Student: The site on this DUF1579 domain-containing protein from Photobacterium chitinilyticum mixes greasy and aromatic side chains with polar and charged ones. How can a minibinder cover the former while satisfying the latter?

Target: MSADNTLLEPLQGCWQGRAIKTPRGPLPYSICFELQNDNTLYGVADLNVSHHHWRFYLEEDMNQLSFISTFAGNETPLYLSTSQVGSDHLTFSTVDGQYLQVQVQQQKEGYRFTIKVKGKELSETHQGIYAFITT

Starting binder: MSKDEYIFKKMVLFENADMVVEGWEELVKAFKEAKDNPKIDKEELQEWKEDLIEIIEDLQEIMEELKDDPEVKKLNKKLGLRKHLKEMLEELRQ

Computed backbone of the complex, before any changes:
């Protein structure tokens, strides 16, 4: 079992969280992760007009994250691969030169997911910060 | 634009569309009330205003970049999103 799997497996279960930066300030963000087929942590968050689908693929030698926001029938996910591993965090990045990065950081009482956009086309205010607290 | 960038920008646009259209009246009301309230920290108000301007400008740019996408065209036709974004910027920059 890789160090990535050890950090990610405690995500199983239900979390009360927040999407911290939006035009209206923090918004509720509840999600439950379930382990499927012994190799995929799957969570869905309901955001009114869309659903966020998070899949962490727990591979022995490679971890991948897929993310999709479903809107108007959109079924195309983003795929990110592990690009950095720390003692309490993982960073996933897109293949196209690291345009998008998702950091998953374990904290004392939960997790913090940070979405960063690299490049001049989006401001830092479209970066997502999600805090998940045990329920 | 890369495929990953296109997909992400489309997600950003659609997730923020309803907050821009439906939240605009509440936002304008909140700014008017805060502007006249002597107890409100003017520096925090300015930071909030600058953050909103940045968000609206980013959404305008995404709308232009994705202008040929059929779903984006339909979204704009349904909500008047381009018009609302322009009006919001004009109001916030006064």
């Amino acid at each position: 079992m890789s160090a990535d799997n050890t950090l990610l497996e405690p995500l199983q279960g239900c979390w009360q969280g927040r999407a911290i930066k939006t035009p209206r300030g923090p918004l509720p963000y509840s999600i439950c992760f379930e382990l499927q087929n012994d190799n995929t942590l799957y969570g869905v968050a309901d955001l009114n007009v869309s659903h966020h689908h998070w899949r962490f693929y727990l591979e022995e030698d490679m971890n991948q994250l897929s993310f999709i926001s479903t809107f108007a029938g959109n079924e195309t996910p983003l795929y990110l691969s592990t690009s950095q591993v720390g003692s309490d965090h993982l960073t996933f990045s897109t293949v196209d030169g690291q345009y998008l990065q998702v950091q998953v950081q374990q904290q004392k009482e939960g997790y913090r997911f940070t979405i960063k956009v690299k490049g001049k086309e989006l401001s830092e205010t479209h970066q997502g910060i999600y805090a998940f607290i045990t329920t | 634009m890369s495929k990953d960038e296109y997909i992400f920008k489309k997600m950003v646009l659609f997730e923020n569309a309803d907050m821009v259209v439906e939240g605009w009246e509440e936002l304008v009301k909140a700014f008017k009330e805060a502007k006249d309230n002597p107890k409100i920290d003017k520096e925090e108000l300015q930071e909030w205003k600058e953050d909103l301007i940045e968000i609206i400008e980013d959404l305008q740019e995404i709308m232009e970049e994705l202008k040929d996408d059929p779903e984006v065209k339909k979204l704009n036709k349904k909500l008047g999103l381009r018009k609302h974004l322009k009006e919001m910027l004009e109001e916030l920059r006064q």

Tutor: We can compare candidates with the current lead, initially that starting binder. All structures and binding effects here come from computation, not measurement.

Student: Take E5I, F8D and E26D. The binder's Glu5 touches target Tyr99, Phe8 nestles among target Leu78, Tyr99, Leu100, Val117 and Leu122, and Glu26 has no stable partner.

Tutor: Predicted affinity is much lower, with no reliable binding pose. Putting a charge into Phe8's hydrophobic pocket is a likely cause, though not isolated here.

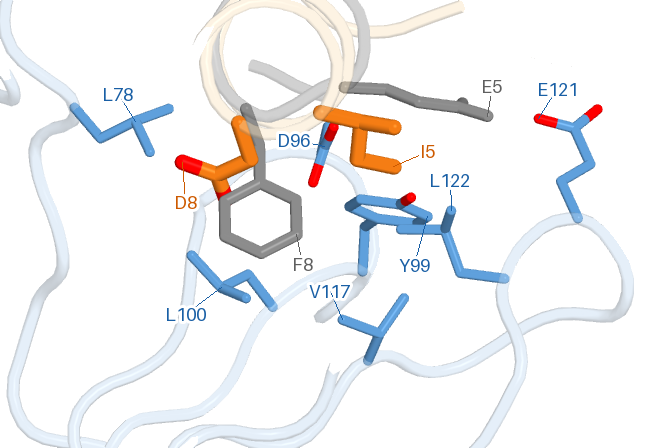
F8D and E5I overlaid on the earlier pose near target Leu78, Tyr99 and Leu100, with old side chains gray, new ones orange and target residues blue. Here and below, any dashes link polar atoms that lie close in one sampled model; some don't hold up in repeat predictions, and the text doesn't count them.

Student: What about D4S, M19L and K32N? Asp4 rests against target Leu78 and Thr94, Met19 against target Pro23 and Arg24, and Lys32 makes no lasting contact.

Tutor: These are predicted to stabilize the complex greatly, giving a new lead. Ser4 hydrogen-bonds to target Asp96, Leu19 keeps methionine's partners, and Asn32 stays uninvolved. Replacing an acid near Asp96 with a hydrogen-bond donor plausibly helps, but the credit is shared.

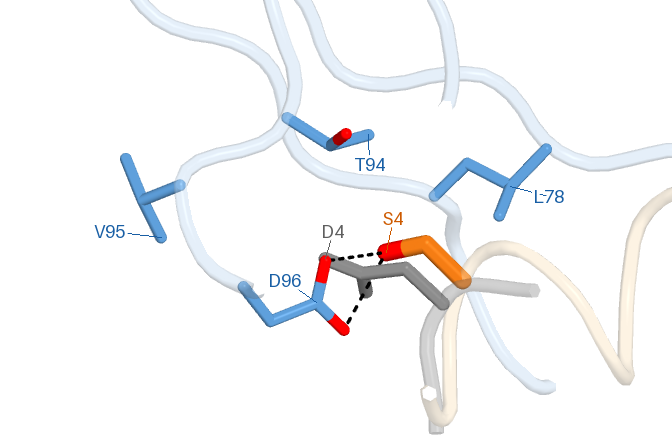
D4S beside target Leu78, Thr94 and Asp96.

Student: And K9I, M11I and E15Q? Lys9 touches target Tyr99, Met11 meets target Phe67, Ser69 and Phe71, and Glu15 hydrogen-bonds to target Ser50, His52 and Ser69.

Tutor: The set is predicted to be very damaging, and no dependable pose emerges. Glutamine's amide may suit those polar partners less than a carboxylate, or branched isoleucine may fit poorly.

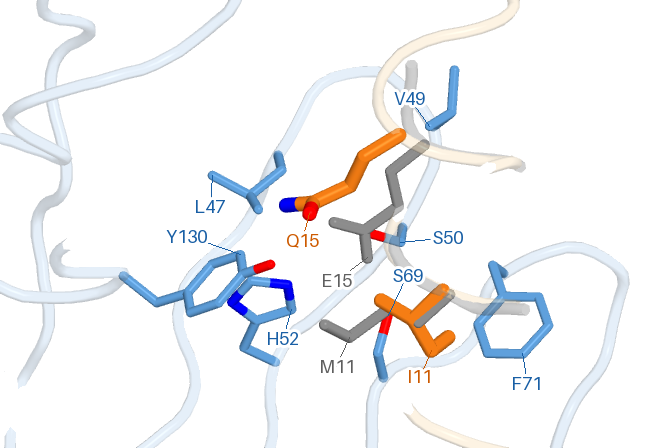
E15Q and M11I overlaid on the earlier pose near target Ser50, His52, Ser69 and Phe71.

Student: How do S4N, E5K and F8E fare? Ser4 bonds to target Asp96, Glu5 touches target Tyr99, and Phe8 fills the hydrophobic pocket.

Tutor: Predicted affinity falls steeply, leaving the binder's placement uncertain. Again, an acid among nonpolar side chains probably pays heavily for shedding its water.

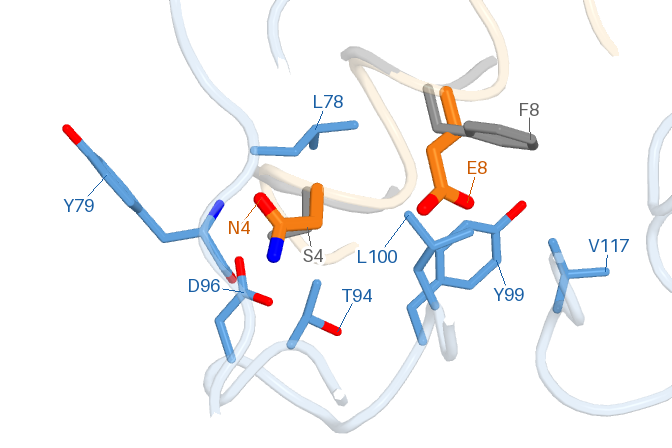
F8E and S4N overlaid on the earlier pose near target Leu78, Asp96 and Tyr99.

Student: Consider E5W, F14W and E54Y. Glu5 meets target Tyr99, Phe14 lies on target Phe71 and Ala72, and Glu54 grazes target Ser123.

Tutor: They are predicted to destabilize the complex severely. The larger rings may crowd the interface, but without a trustworthy pose the contacts cannot say.

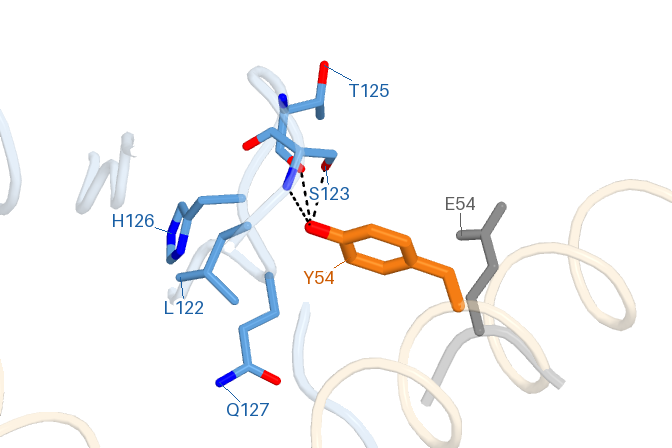
E54Y near target Leu122, Ser123 and His126.

Student: What of V28I, W48R and H84N? None of the old residues consistently touches the target.

Tutor: This combination is predicted to be advantageous and becomes the current lead. Arg48 just brushes target Pro23, Arg24 and Gly25, while the others remain uninvolved. Such faint contact does not explain the gain.

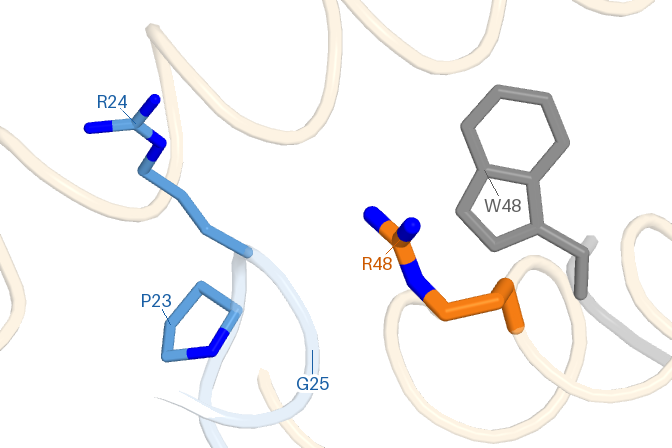
W48R beside target Pro23, Arg24 and Gly25.

Student: Then S4Q, I7R and E15T? Ser4 bonds to target Asp96, Ile7 sits against target Phe71, Thr76 and Leu78, and Glu15 holds its polar partners.

Tutor: Predicted affinity is far lower, with no convincing pose. Arginine brings charge to a largely nonpolar patch, and threonine is probably too short to replace glutamate. Either could matter.

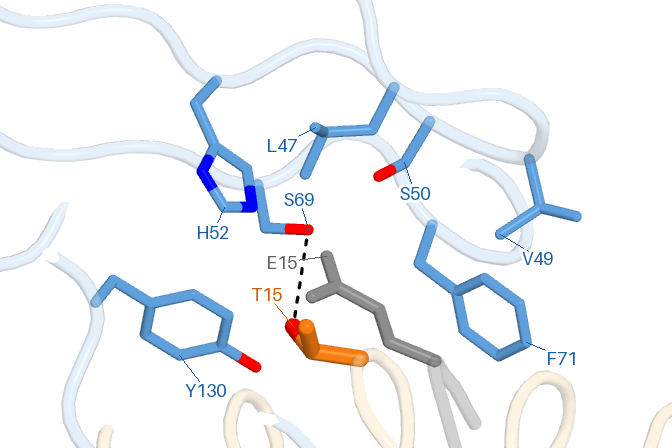
E15T near target Ser50, His52 and Ser69.

Student: And E26D alone? In the current lead, Glu26 forms a salt bridge with target Arg24.

Tutor: It is predicted to be damaging. Asp26 loses the bridge, and a new one between binder Asp51 and target Lys21 apparently fails to compensate. With charge unchanged, the missing methylene suggests that reach matters.

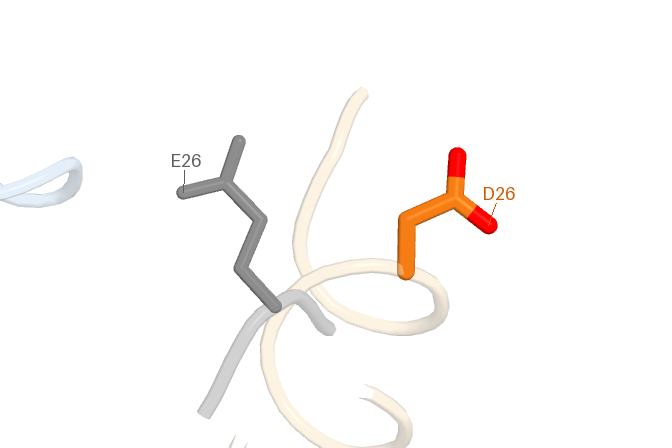
E26D, with the old binder overlaid on the new pose and no target residue near enough to draw.

Student: What does E15K do? Glu15 touches target Val49 and bonds to target Ser50, His52 and Ser69.

Tutor: It is predicted to destabilize the complex drastically, and no credible pose remains. Lysine cannot accept hydrogen bonds as a carboxylate does. This single change supports the idea that the cluster prefers an acid.

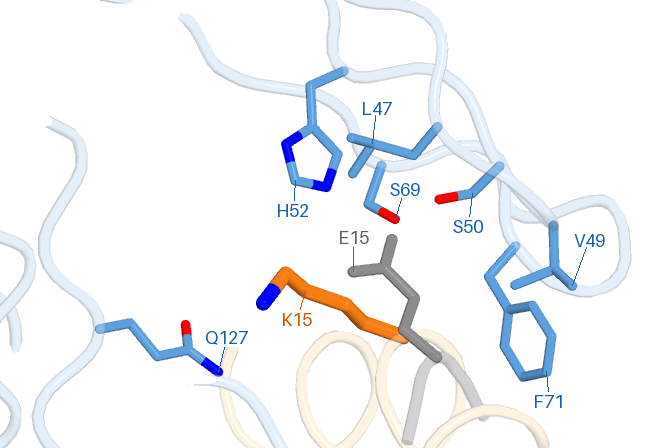
E15K near target Ser50, His52 and Ser69.

Student: How about L19F? Leu19 rests on target Pro23, Arg24 and Leu27.

Tutor: Predicted affinity drops sharply. Phe19 keeps Pro23 and Arg24 but loses Leu27. Binder Asp18 picks up a salt bridge to Arg24, yet Glu26 loses its own, and binder Val12 and Val20 leave target His126 and Pro23, respectively. The rigid ring seems to disturb the surrounding fit.

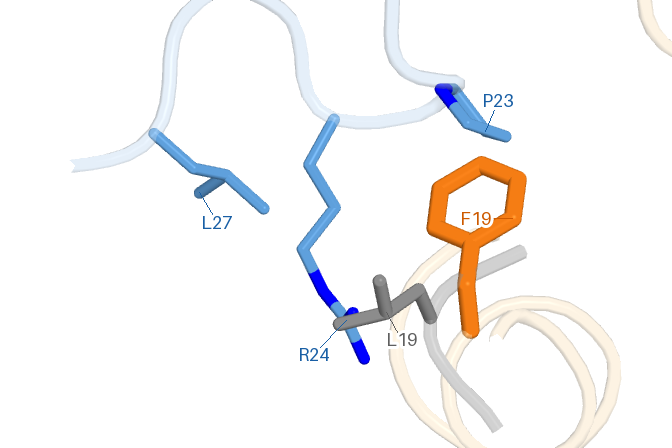
L19F beside target Pro23, Arg24 and Leu27.

Student: Take I7M, L19Q and L52W. Ile7 contacts target Phe71, Thr76 and Leu78, Leu19 has the same partners as before, and binder Leu52 touches target Pro23.

Tutor: Together they are predicted to be highly damaging. Met7 retains only Phe71 and Gln19 only Arg24, while Trp52 still meets Pro23. Thinner hydrophobic packing is a likely reason, and Glu26's bridge also disappears.

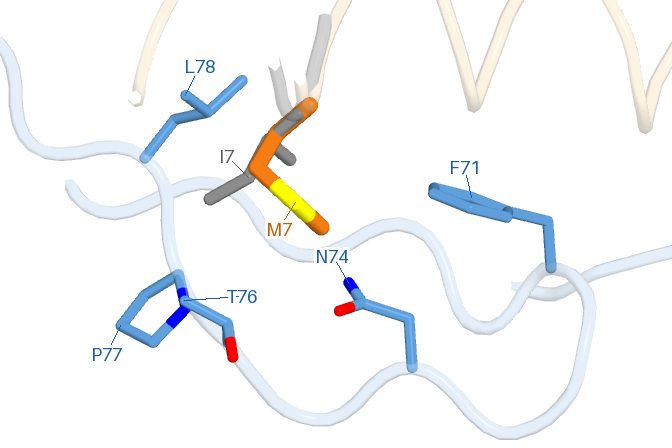
I7M near target Phe71, Thr76 and Leu78.

Student: And E71N? The binder's Glu71 only skims target Ala72.

Tutor: Predicted affinity is higher, so this becomes the current lead. Asn71 has no persistent target contact, and the interface offers no clear explanation.

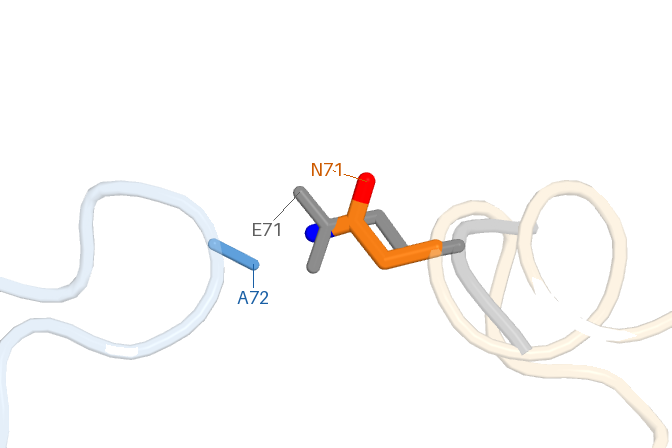
E71N near target Ala72.

Student: What about E5R, V12E and L19F? Glu5 now touches target Tyr99 and forms a salt bridge with target Lys118, Val12 meets target His126, and Leu19 sits on target Pro23, Arg24 and Leu27.

Tutor: They are predicted to destabilize the complex greatly, with no well-defined pose. L19F may suffice, given its effect alone, and arginine could also repel Lys118.

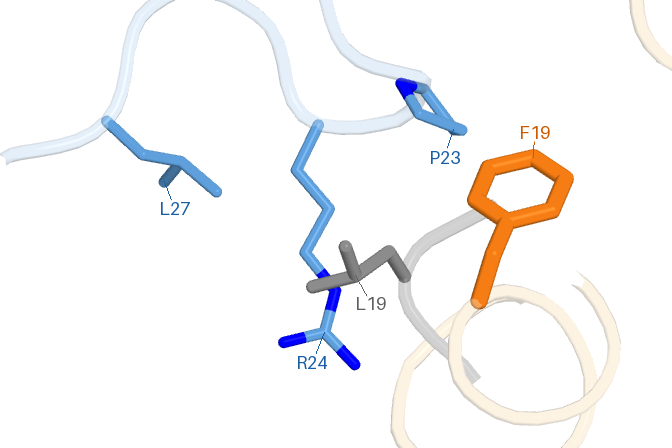
L19F near target Pro23, Arg24 and Leu27.

Student: How do S4T, E5K and L52A compare? Ser4 bonds to target Asp96, Glu5 pairs with target Lys118, and Leu52 covers target Pro23.

Tutor: Predicted affinity is much lower. Thr4 touches target Thr94 and Asp96 without the hydrogen bond, Lys5 pairs with target Glu121 instead, and Ala52 loses Pro23. Binder Glu22 also loses its bridge to target Arg24. These losses probably outweigh the new pairing.

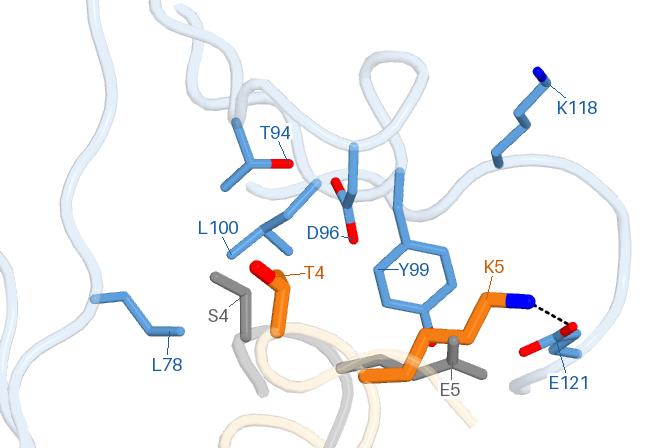
S4T and E5K near target Thr94, Asp96, Lys118 and Glu121.

Student: Consider N16P, L19F and D58K. Asn16 touches target Pro23, Leu19 lies against target Pro23, Arg24 and Leu27, and Asp58 meets target His126.

Tutor: The trio is predicted to be severely damaging, and the pose is unreliable. Proline lacks the backbone NH that a helix uses, so it may distort the binder's first helix, compounding L19F.

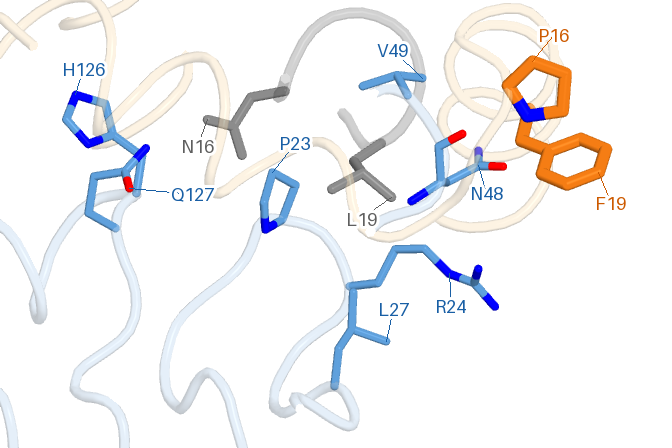
L19F and N16P overlaid on the earlier pose near target Pro23, Arg24 and Leu27.

Student: And E5Y, E15W and I55L? Glu5 pairs with target Lys118, Glu15 bonds to its polar cluster, and Ile55 contacts target Thr22, Pro23, Thr125 and His126.

Tutor: Predicted affinity is far lower, and the binder finds no dependable placement. Bulky tryptophan probably cannot reproduce Glu15's hydrogen bonds, although the other changes may contribute.

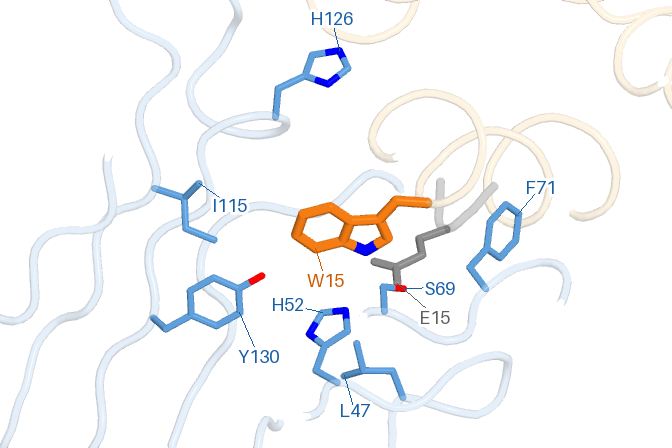
E15W near target His52, Ser69 and Phe71.

Student: Which design comes out best?

Tutor: The one carrying D4S, M19L, V28I, K32N, W48R, E71N and H84N. Its modelled interface is confident, and its predicted affinity is much higher than the starting binder's.

Final binder: MSKSEYIFKKMVLFENADLVVEGWEELIKAFNEAKDNPKIDKEELQERKEDLIEIIEDLQEIMEELKDDPNVKKLNKKLGLRKNLKEMLEELRQ

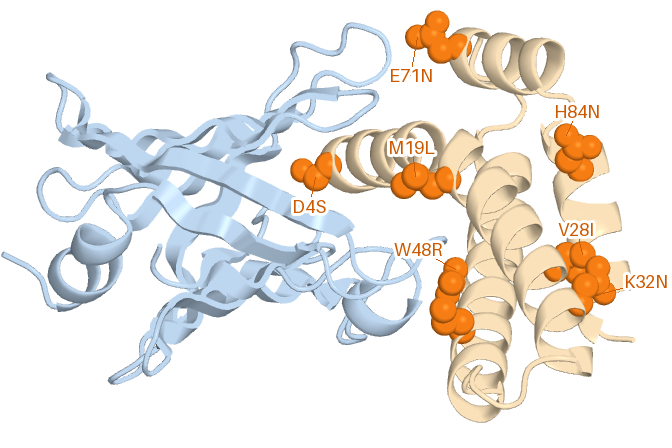
The final complex, with the target pale blue, the binder pale orange and side chains that differ from the start as orange spheres.

Student: So what does this target want?

Tutor: The predictions favor a first helix with well-fitted hydrophobic residues: Phe8 in the pocket around target Leu78, Tyr99 and Leu100, Ile7, Met11 and Phe14 around target Phe71, and Leu19 against target Pro23, Arg24 and Leu27. From the second helix, Leu52 and Ile55 add cover for Pro23.

They also favor precise polar partners: Glu15 for target Ser50, His52 and Ser69, small Ser4 for target Asp96, Glu5 for target Lys118, and glutamates at 22 and 26 for target Arg24.

Single changes argue most directly against lysine at binder position 15, phenylalanine at 19 and the shorter acid at 26. Combined changes suggest, less certainly, avoiding charge at 7 or 8, proline within the first helix, and trimming Leu52 to alanine.